# A nanobody against the tryptophan face of CyaY

A tryptophan on a β-strand marks this site on CyaY, an iron-sulfur cluster assembly protein from Alphaproteobacteria. Around it lie further strands, polar loops and a short helical stretch bearing a proline and a leucine. The binder is a nanobody of 122 residues. All structures and binding effects described here are computed predictions, not experimental measurements.

Target sequence: MTIDESGFETLAEQWLERLSRALEAASDDIDVELLGGVLTAELEDGRTFVLNKHAPLRQLWLSSPLSGASHFDHAEGSWRSTRGGRDLASTLVEDFARAGIVLDLER

Starting nanobody: QVQLQESGGGLVQAGGSLRLSCAASGSTFGLIAMGWYRQAPGKEREFVATILDDGGTYYADSVKGRFTISRDNAKNTVYLQMNSLKPEDTAVYYCAVTIFLGGRSSRFEEYWGQGTQVTVSS

Predicted structure:
């Protein structure tokens, strides 16, 4: 881990807030809630994504109805898969695209 | 529901060793993380160690090099080998597990044991 707990909390919360805004911008039909470090996105058909902080490991944990469970730690300015796969942003963009939703996480 | 049975706590002299065990039973499909937290009197509960289903291990800085976490997936059991114990390791140790529940409303759920006392005499 390259960041301390305080840095993790700040970067994770900022990322979750950015994701919340991007989801709201992507579709009026997504029910998005960010509360207590847990972001929940419910699609119109009832499928639900959960992305939450896992502070003890300094990770973000994704529960995706499309790609399953994934864990990400922060390295070199991004949230990288702990298993060497897709990073967090790519995972979400690709999963939402499979659900017919264009998610723009770039500024 | 998941039931957790902890064992292995007790009294030990400083410098000694203990091995904690925690067996998970019940609805254990999707068991992605097993780990340990501890709480000393008058202090907040703190993270000790976690092992993920892919074998990745994580430790609090205060225990790195002295504690080793492992799991036996066939038995759904996590172990904490505690070496070079210090009086400040004295605490109630709690087993905690995380279940991934897949499907349309996928989510993580967390379950906790009742705790086992570890006392390290100086």
């Amino acid at each position: 881990m390259t960041i301390d707990e305080s840095g993790f909390e700040t970067l994770a919360e900022q990322w979750l807030e950015r994701l919340s805004r991007a989801l709201e911008a992507a579709s009026d039909d997504i029910d998005v809630e960010l509360l207590g470090g847990v972001l929940t996105a419910e699609l119109e058909d009832g499928r639900t994504f959960v992305l939450n902080k896992h502070a003890p490991l300094r990770q973000l944990w994704l529960s995706s109805p499309l790609s399953g469970a994934s864990h990400f730690d922060h390295a070199e300015g991004s949230w990288r898969s702990t298993r060497g796969g897709r990073d967090l942003a790519s995972t979400l963009v690709e999963d939402f695209a499979r659900a017919g939703i264009v998610l723009d996480l770039e500024r | 529901q998941v039931q957790l049975q902890e064992s292995g706590g007790g009294l030990v002299q400083a410098g000694g060793s203990l091995r904690l065990s925690c067996a998970a039973s019940g609805s254990t499909f999707g068991l992605i993380a097993m780990g340990w937290y501890r709480q000393a009197p008058g202090k907040e509960r703190e993270f000790v160690a976690t092992i993920l289903d892919d074998g990745g291990t994580y430790y609090a800085d205060s225990v790195k090099g002295r504690f080793t976490i492992s799991r036996d997936n066939a038995k759904n059991t996590v172990y904490l080998q505690m070496n070079s114990l210090k009086p400040e390791d004295t605490a109630v140790y709690y087993c905690a597990v995380t279940i991934f529940l897949g499907g349309r409303s996928s989510r993580f759920e967390e379950y906790w044991g009742q705790g086992t006392q570890v006392t390290v005499s100086s």

Residues are numbered sequentially along each chain, not by an antibody convention. Every mutation is in the nanobody, and each variant is made from and compared with the best design so far, called the parent.

In the starting model, the target's tryptophan, W61, touches the binder's I32 in CDR1, L52 in CDR2, and T98 and F108 in CDR3. The binder's framework residues Y37, F47 and T50-adjacent parts of CDR2 cover the target's helical P56 and L57. The binder's D53 and D54 form salt bridges with the target's R83, while CDR3 makes hydrogen bonds to the target's T48 and S63.

## CDR2 and the tip of CDR3

The first variant combines L52D in CDR2 with G103S in CDR3, and is far less likely to bind, by the model. In the parent, L52 lies against the target's L57 and W61, and G103 only grazes the target's P65. The variant cannot be placed reliably on the target. A carboxylate against nonpolar side chains is a plausible cause, since it would shed water without finding a partner, but this pair does not separate the two mutations.

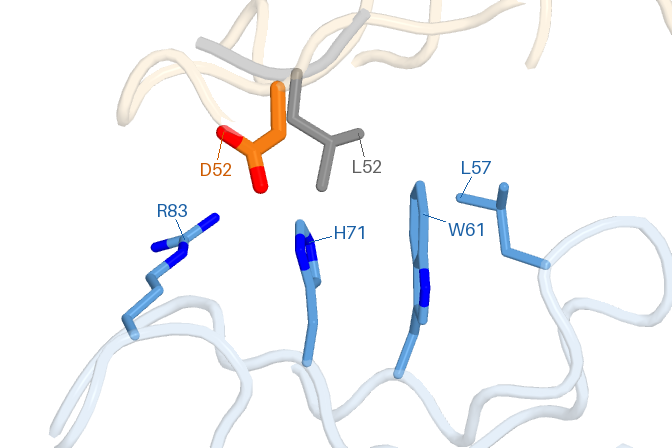
L52D near the target's L57, W61, H71 and R83, with the old side chain in gray, the new one in orange and target residues in blue. Dashes in these pictures mark polar contacts in a single prediction; the text follows the consensus of the predictions, so the two can differ.

L52M together with F100L in CDR3 gives a predicted loss. Methionine keeps the contact with the target's W61 and reaches H71, but leaves L57. The binder's F100 covers the target's S63, G68 and A69, whereas leucine touches only S63. Elsewhere, the binder's F108 gains contact with the target's N52, but its R104 loses hydrogen bonds to the target's D45 and T48 backbone, along with packing on R47. A flat ring may cover these small residues better than leucine can, though either mutation could be responsible.

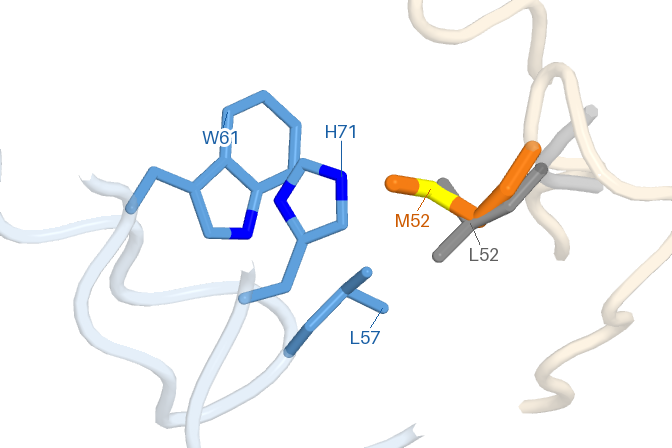
L52M beside the target's L57, W61 and H71.

Y58T, in CDR2, is predicted to impair binding severely. The parent's tyrosine does two jobs, resting against the target's L57 and hydrogen bonding to Q59. With threonine, the model finds no dependable binding position. Threonine keeps a hydroxyl but holds it close to the backbone, so it probably lacks both the reach and the surface of tyrosine.

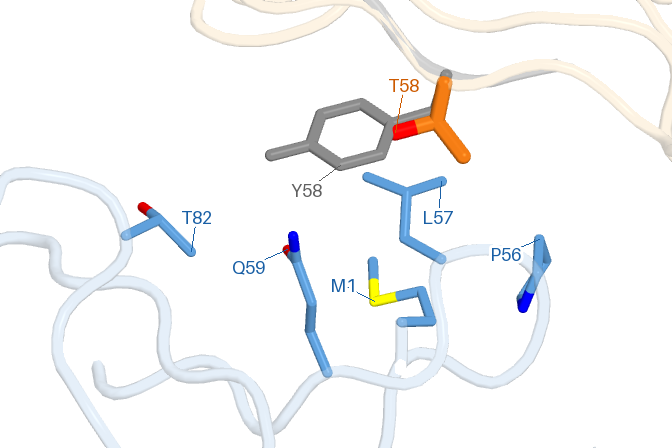
Y58T, laid onto the parent's pose, near the target's P56, L57 and Q59.

With G103F, the modelled interface deteriorates sharply. The glycine makes only a glancing contact with the target's P65, yet replacing it leaves the whole placement uncertain. That contact does not explain the result. Glycine allows backbone angles that other residues resist, and CDR3 may need that freedom here.

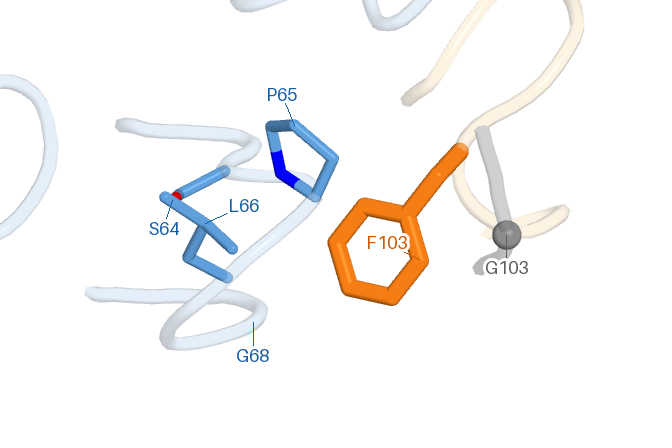
G103F, laid onto the parent's pose, with the target's S64, P65, L66 and G68.

The CDR2 pair D54G and Y58H is far inferior by the score. D54G removes the side chain that touches the target's R83 and forms a salt bridge with it. Y58H puts a smaller, more polar ring where tyrosine meets the target's L57 and Q59. No credible complex emerges. The result agrees with a need for tyrosine at 58, but the loss of the aspartate may contribute too.

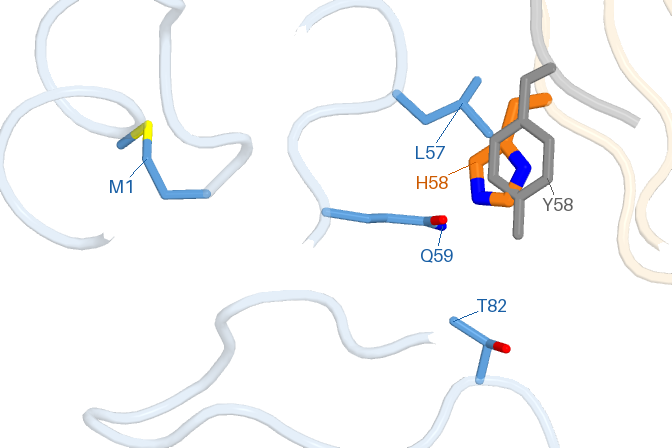
Y58H near the target's L57, Q59 and T82.

## Loop residues facing the strands

R107D, in CDR3, brings a large predicted loss. The parent's R107 hydrogen bonds to the target's S63 through its backbone, which aspartate could in principle also do, yet the variant has no settled position. The contacts leave this unexplained. Reversing the charge may disturb the loop's shape, or may be unfavorable near a target rich in acidic residues.

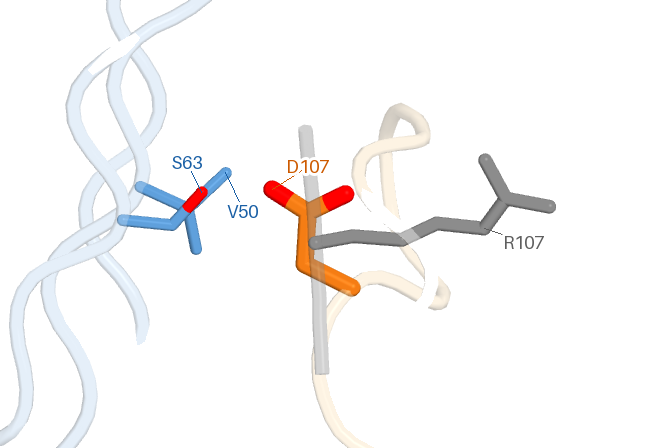
R107D near the target's V50 and S63.

A33I, in CDR1, makes the nanobody much less likely to bind, by the model. Alanine just brushes the target's W61, and with isoleucine the model cannot dock the binder convincingly. A light contact need not mean spare room. The larger, branched side chain probably crowds the tryptophan or the binder's own loops.

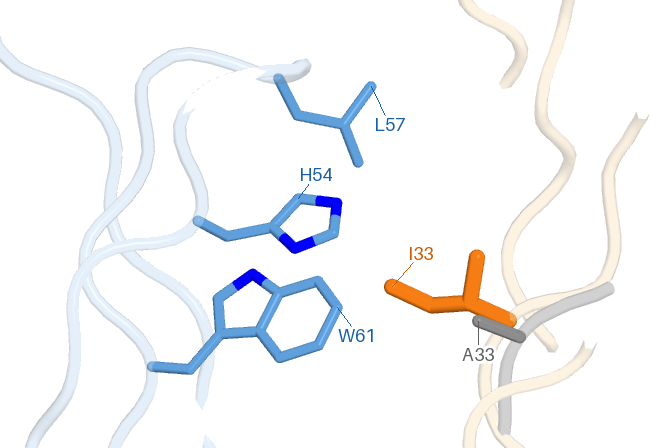
A33I with the target's H54, L57 and W61.

L52D, now on its own, is predicted to impair binding greatly. The leucine's packing on the target's L57 and W61 again gives way to an uncertain placement. This mutation is therefore enough to account for the first variant's outcome without G103S, and it supports the inference that this greasy patch accommodates a charge poorly.

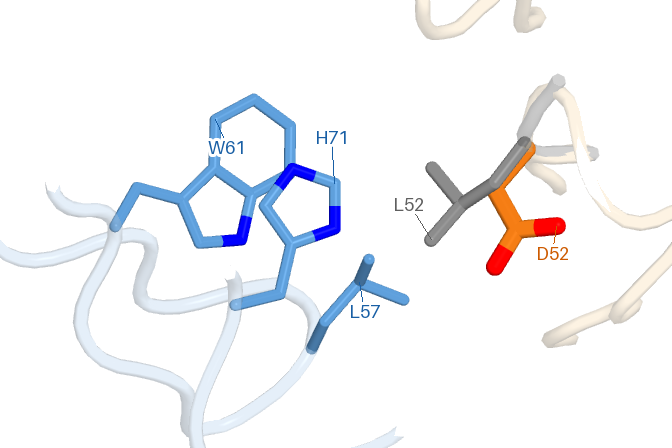
L52D beside the target's L57, W61 and H71.

T98I, in CDR3, leaves predicted binding about the same. Threonine and isoleucine both branch at the β-carbon, and both rest on the target's W61. The hydroxyl appears dispensable, and the extra hydrocarbon finds no new partner. The parent keeps T98.

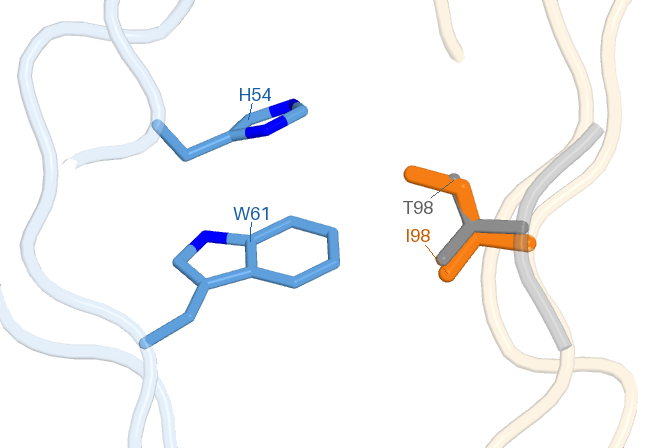
T98I near the target's H54 and W61.

G103M is much inferior by the score. As with phenylalanine, the faint contact with the target's P65 is replaced by a complex that the model cannot define. Since a flexible chain fares as poorly as a rigid ring, the cause may be the loss of glycine's backbone freedom, or simply too much bulk for the loop. The starting design is still the parent.

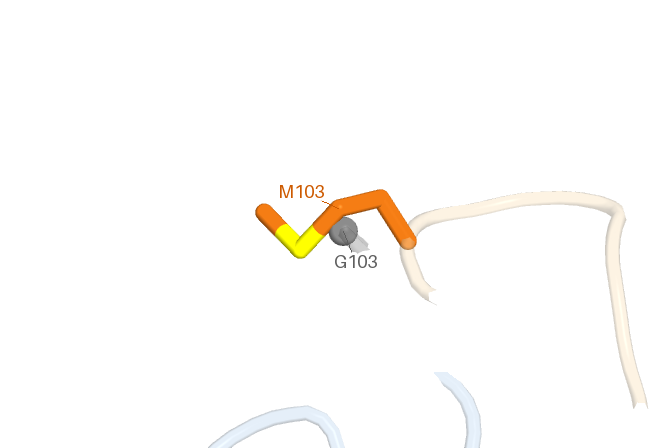
G103M, laid onto the parent's pose, with no target residue close enough to be drawn.

## CDR3 beside the target's G46 to T48

With S105Y, the modelled interface improves. Serine scarcely reaches the target's G46 and T48, whereas tyrosine lies against T48, and the binder's neighboring R104 now touches G46. A longer side chain seems to make use of surface that serine leaves uncovered. This variant becomes the parent.

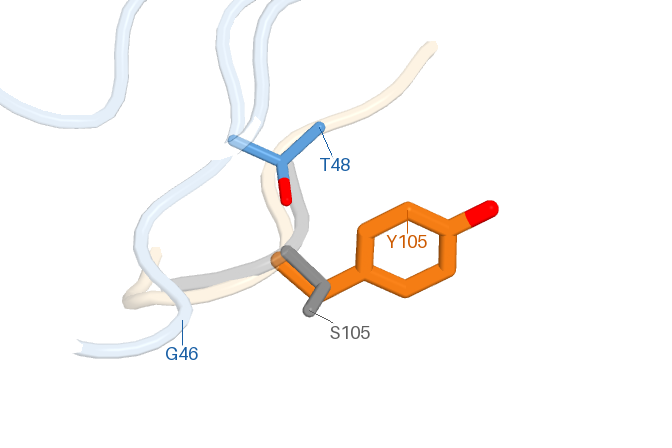
S105Y beside the target's G46 and T48.

Y105R yields a further predicted gain. Arginine gives up the packing on the target's T48 and forms a salt bridge with E42, while the binder's L52 picks up contact with the target's H71. The ring is evidently not required. Both tyrosine and arginine extend farther than serine, and arginine's charge plausibly suits the nearby acid. R105 is carried forward.

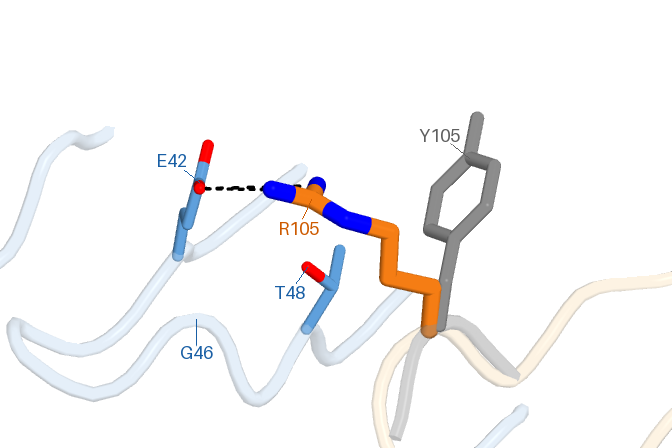
Y105R with the target's E42, G46 and T48.

R104T makes no appreciable difference to predicted binding. The parent's arginine forms a salt bridge with the target's D45 and a hydrogen bond to its backbone, but also sits near the like charge of the target's R47. Threonine loses both the attraction and the repulsion, touches G46 and R47, and keeps the backbone-to-backbone hydrogen bond with T48. The binder's L52 also loses contact with the target's H71. The gains and losses may roughly cancel, and the parent retains R104.

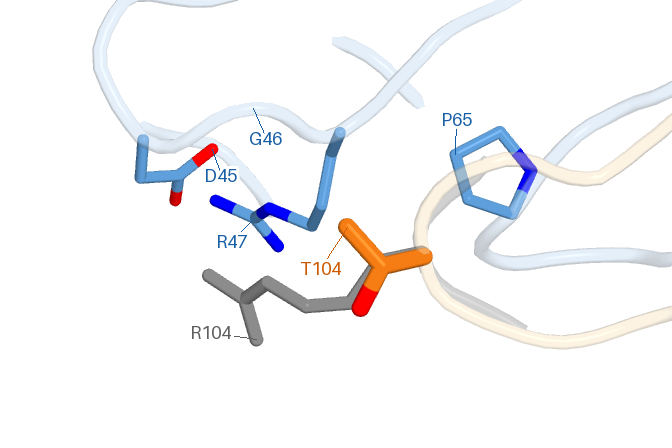
R104T near the target's D45, G46 and R47.

## Around the target's W61, S63 and H71

F108N, in CDR3, is inferior by the score. Phenylalanine spans the target's W61, L62, S63 and A69, while asparagine offers only a hydrogen bond to S63, and the binder's S106 trades its hydrogen bonds with that serine for simple packing. The binder's I32 gains contact with the target's A69, and its D54 swaps the R83 salt bridge for a hydrogen bond to the target's T82. A small polar group seems a poor replacement for the ring's broad coverage.

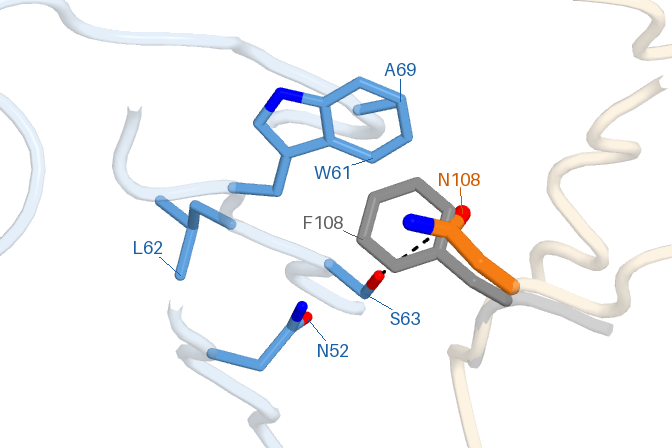
F108N with the target's N52, W61, L62, S63 and A69.

For F108W, the modelled interface deteriorates badly. Tryptophan keeps the packing on the target's W61, L62, S63 and A69 and even adds a hydrogen bond to its N52, so the contacts do not account for the loss. The larger ring may fit only with strain. Taken with asparagine, this suggests a space well matched to phenylalanine, which stays.

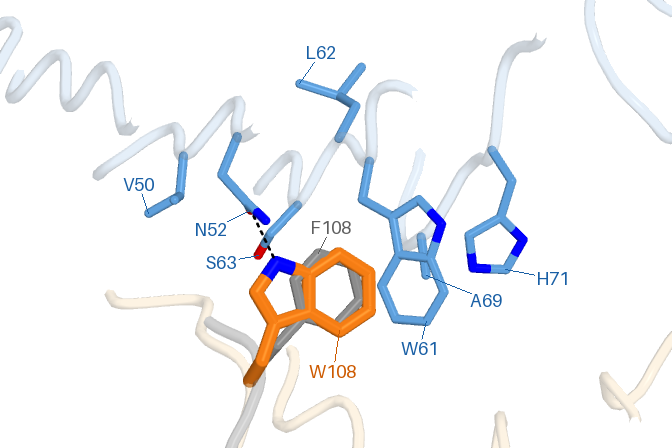
F108W among the target's N52, W61, L62, S63 and A69.

I32S in CDR1 with F100Y in CDR3 is predicted to improve binding. Serine gives up isoleucine's contact with the target's W61 and hydrogen bonds to H71, while the binder's A33 now rests on W61. Tyrosine preserves the coverage of the target's S63, G68 and A69 and adds a hydrogen bond to the S64 backbone. The binder's S106 gains contact with the target's P65, and its D54 exchanges the R83 salt bridge for a hydrogen bond to T82. Each new hydroxyl finds a partner, so either or both may help. Both mutations enter the parent.

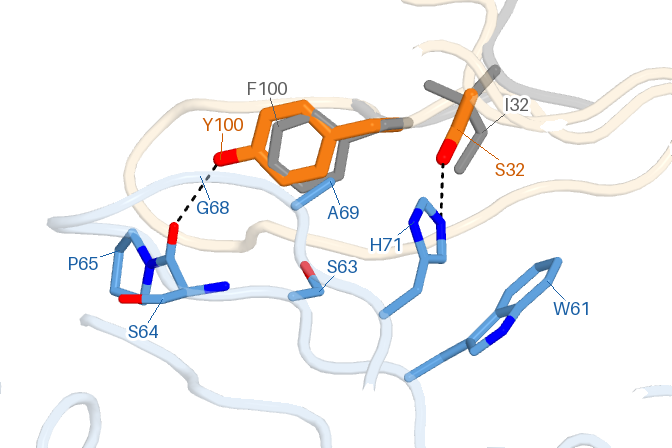
F100Y and I32S with the target's W61, S63, S64, G68, A69 and H71.

S32T combined with R104T is more likely to bind, by the model. T32 keeps the hydrogen bond to the target's H71 and adds packing against it, plausibly through the extra methyl group. T104 again drops the interactions with the target's D45 and the like-charge approach to R47, while keeping contact with G46 and R47 and the backbone bond to T48. The earlier neutral result for R104T points toward S32T as the source of the gain, but that was in a different parent, so the credit remains uncertain. Both mutations are kept.

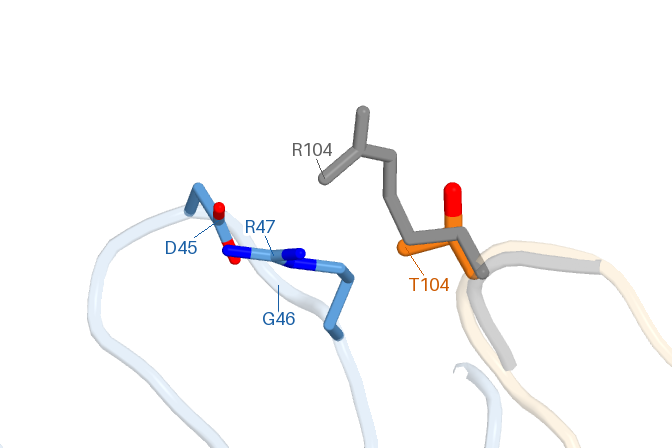
R104T beside the target's D45, G46 and R47.

## The resulting complex

This last variant is the best design overall. It is far superior to the start by the score, and its interface is modelled with confidence. It differs from the starting nanobody by I32T, F100Y, R104T and S105R. The salt bridge from R105 to the target's E42 is absent from this model, so that pairing is a tentative explanation for the arginine's benefit.

Final nanobody: QVQLQESGGGLVQAGGSLRLSCAASGSTFGLTAMGWYRQAPGKEREFVATILDDGGTYYADSVKGRFTISRDNAKNTVYLQMNSLKPEDTAVYYCAVTIYLGGTRSRFEEYWGQGTQVTVSS

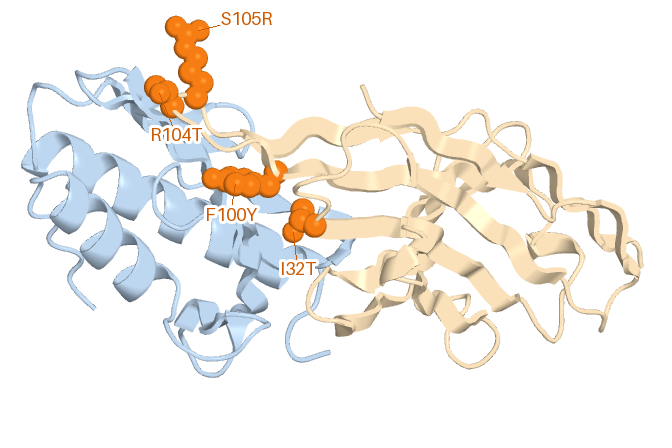
The whole final complex, with the target in pale blue, the binder in pale orange and the side chains that differ from the start as orange spheres.

## What this target wants

The predictions favor a closely fitted nonpolar center. The target's W61 is covered by the binder's small A33, a threonine or isoleucine at 98, and F108. The target's P56 and L57 are covered by the binder's Y37, F47, T50, L52 and Y58, with Y58 also reaching the target's Q59.

Around that center, the predictions favor polar groups with specific partners: threonine at binder position 32 for the target's H71, and tyrosine at 100 for the S63 to A69 stretch, although both arrived in paired mutations. The binder's D53 and D54 meet the target's R83 and T82, and CDR3 residues 104, 106 and 107 hydrogen bond to the target's T48 and S63. Position 104 accepts threonine or arginine, while 105 prefers a long side chain, with arginine the best of those tried.

The changes to avoid, by the model, are an acid at binder position 52 or 107, a short side chain at 58, added bulk at 33 or at G103, and either a small polar residue or a larger ring in place of F108.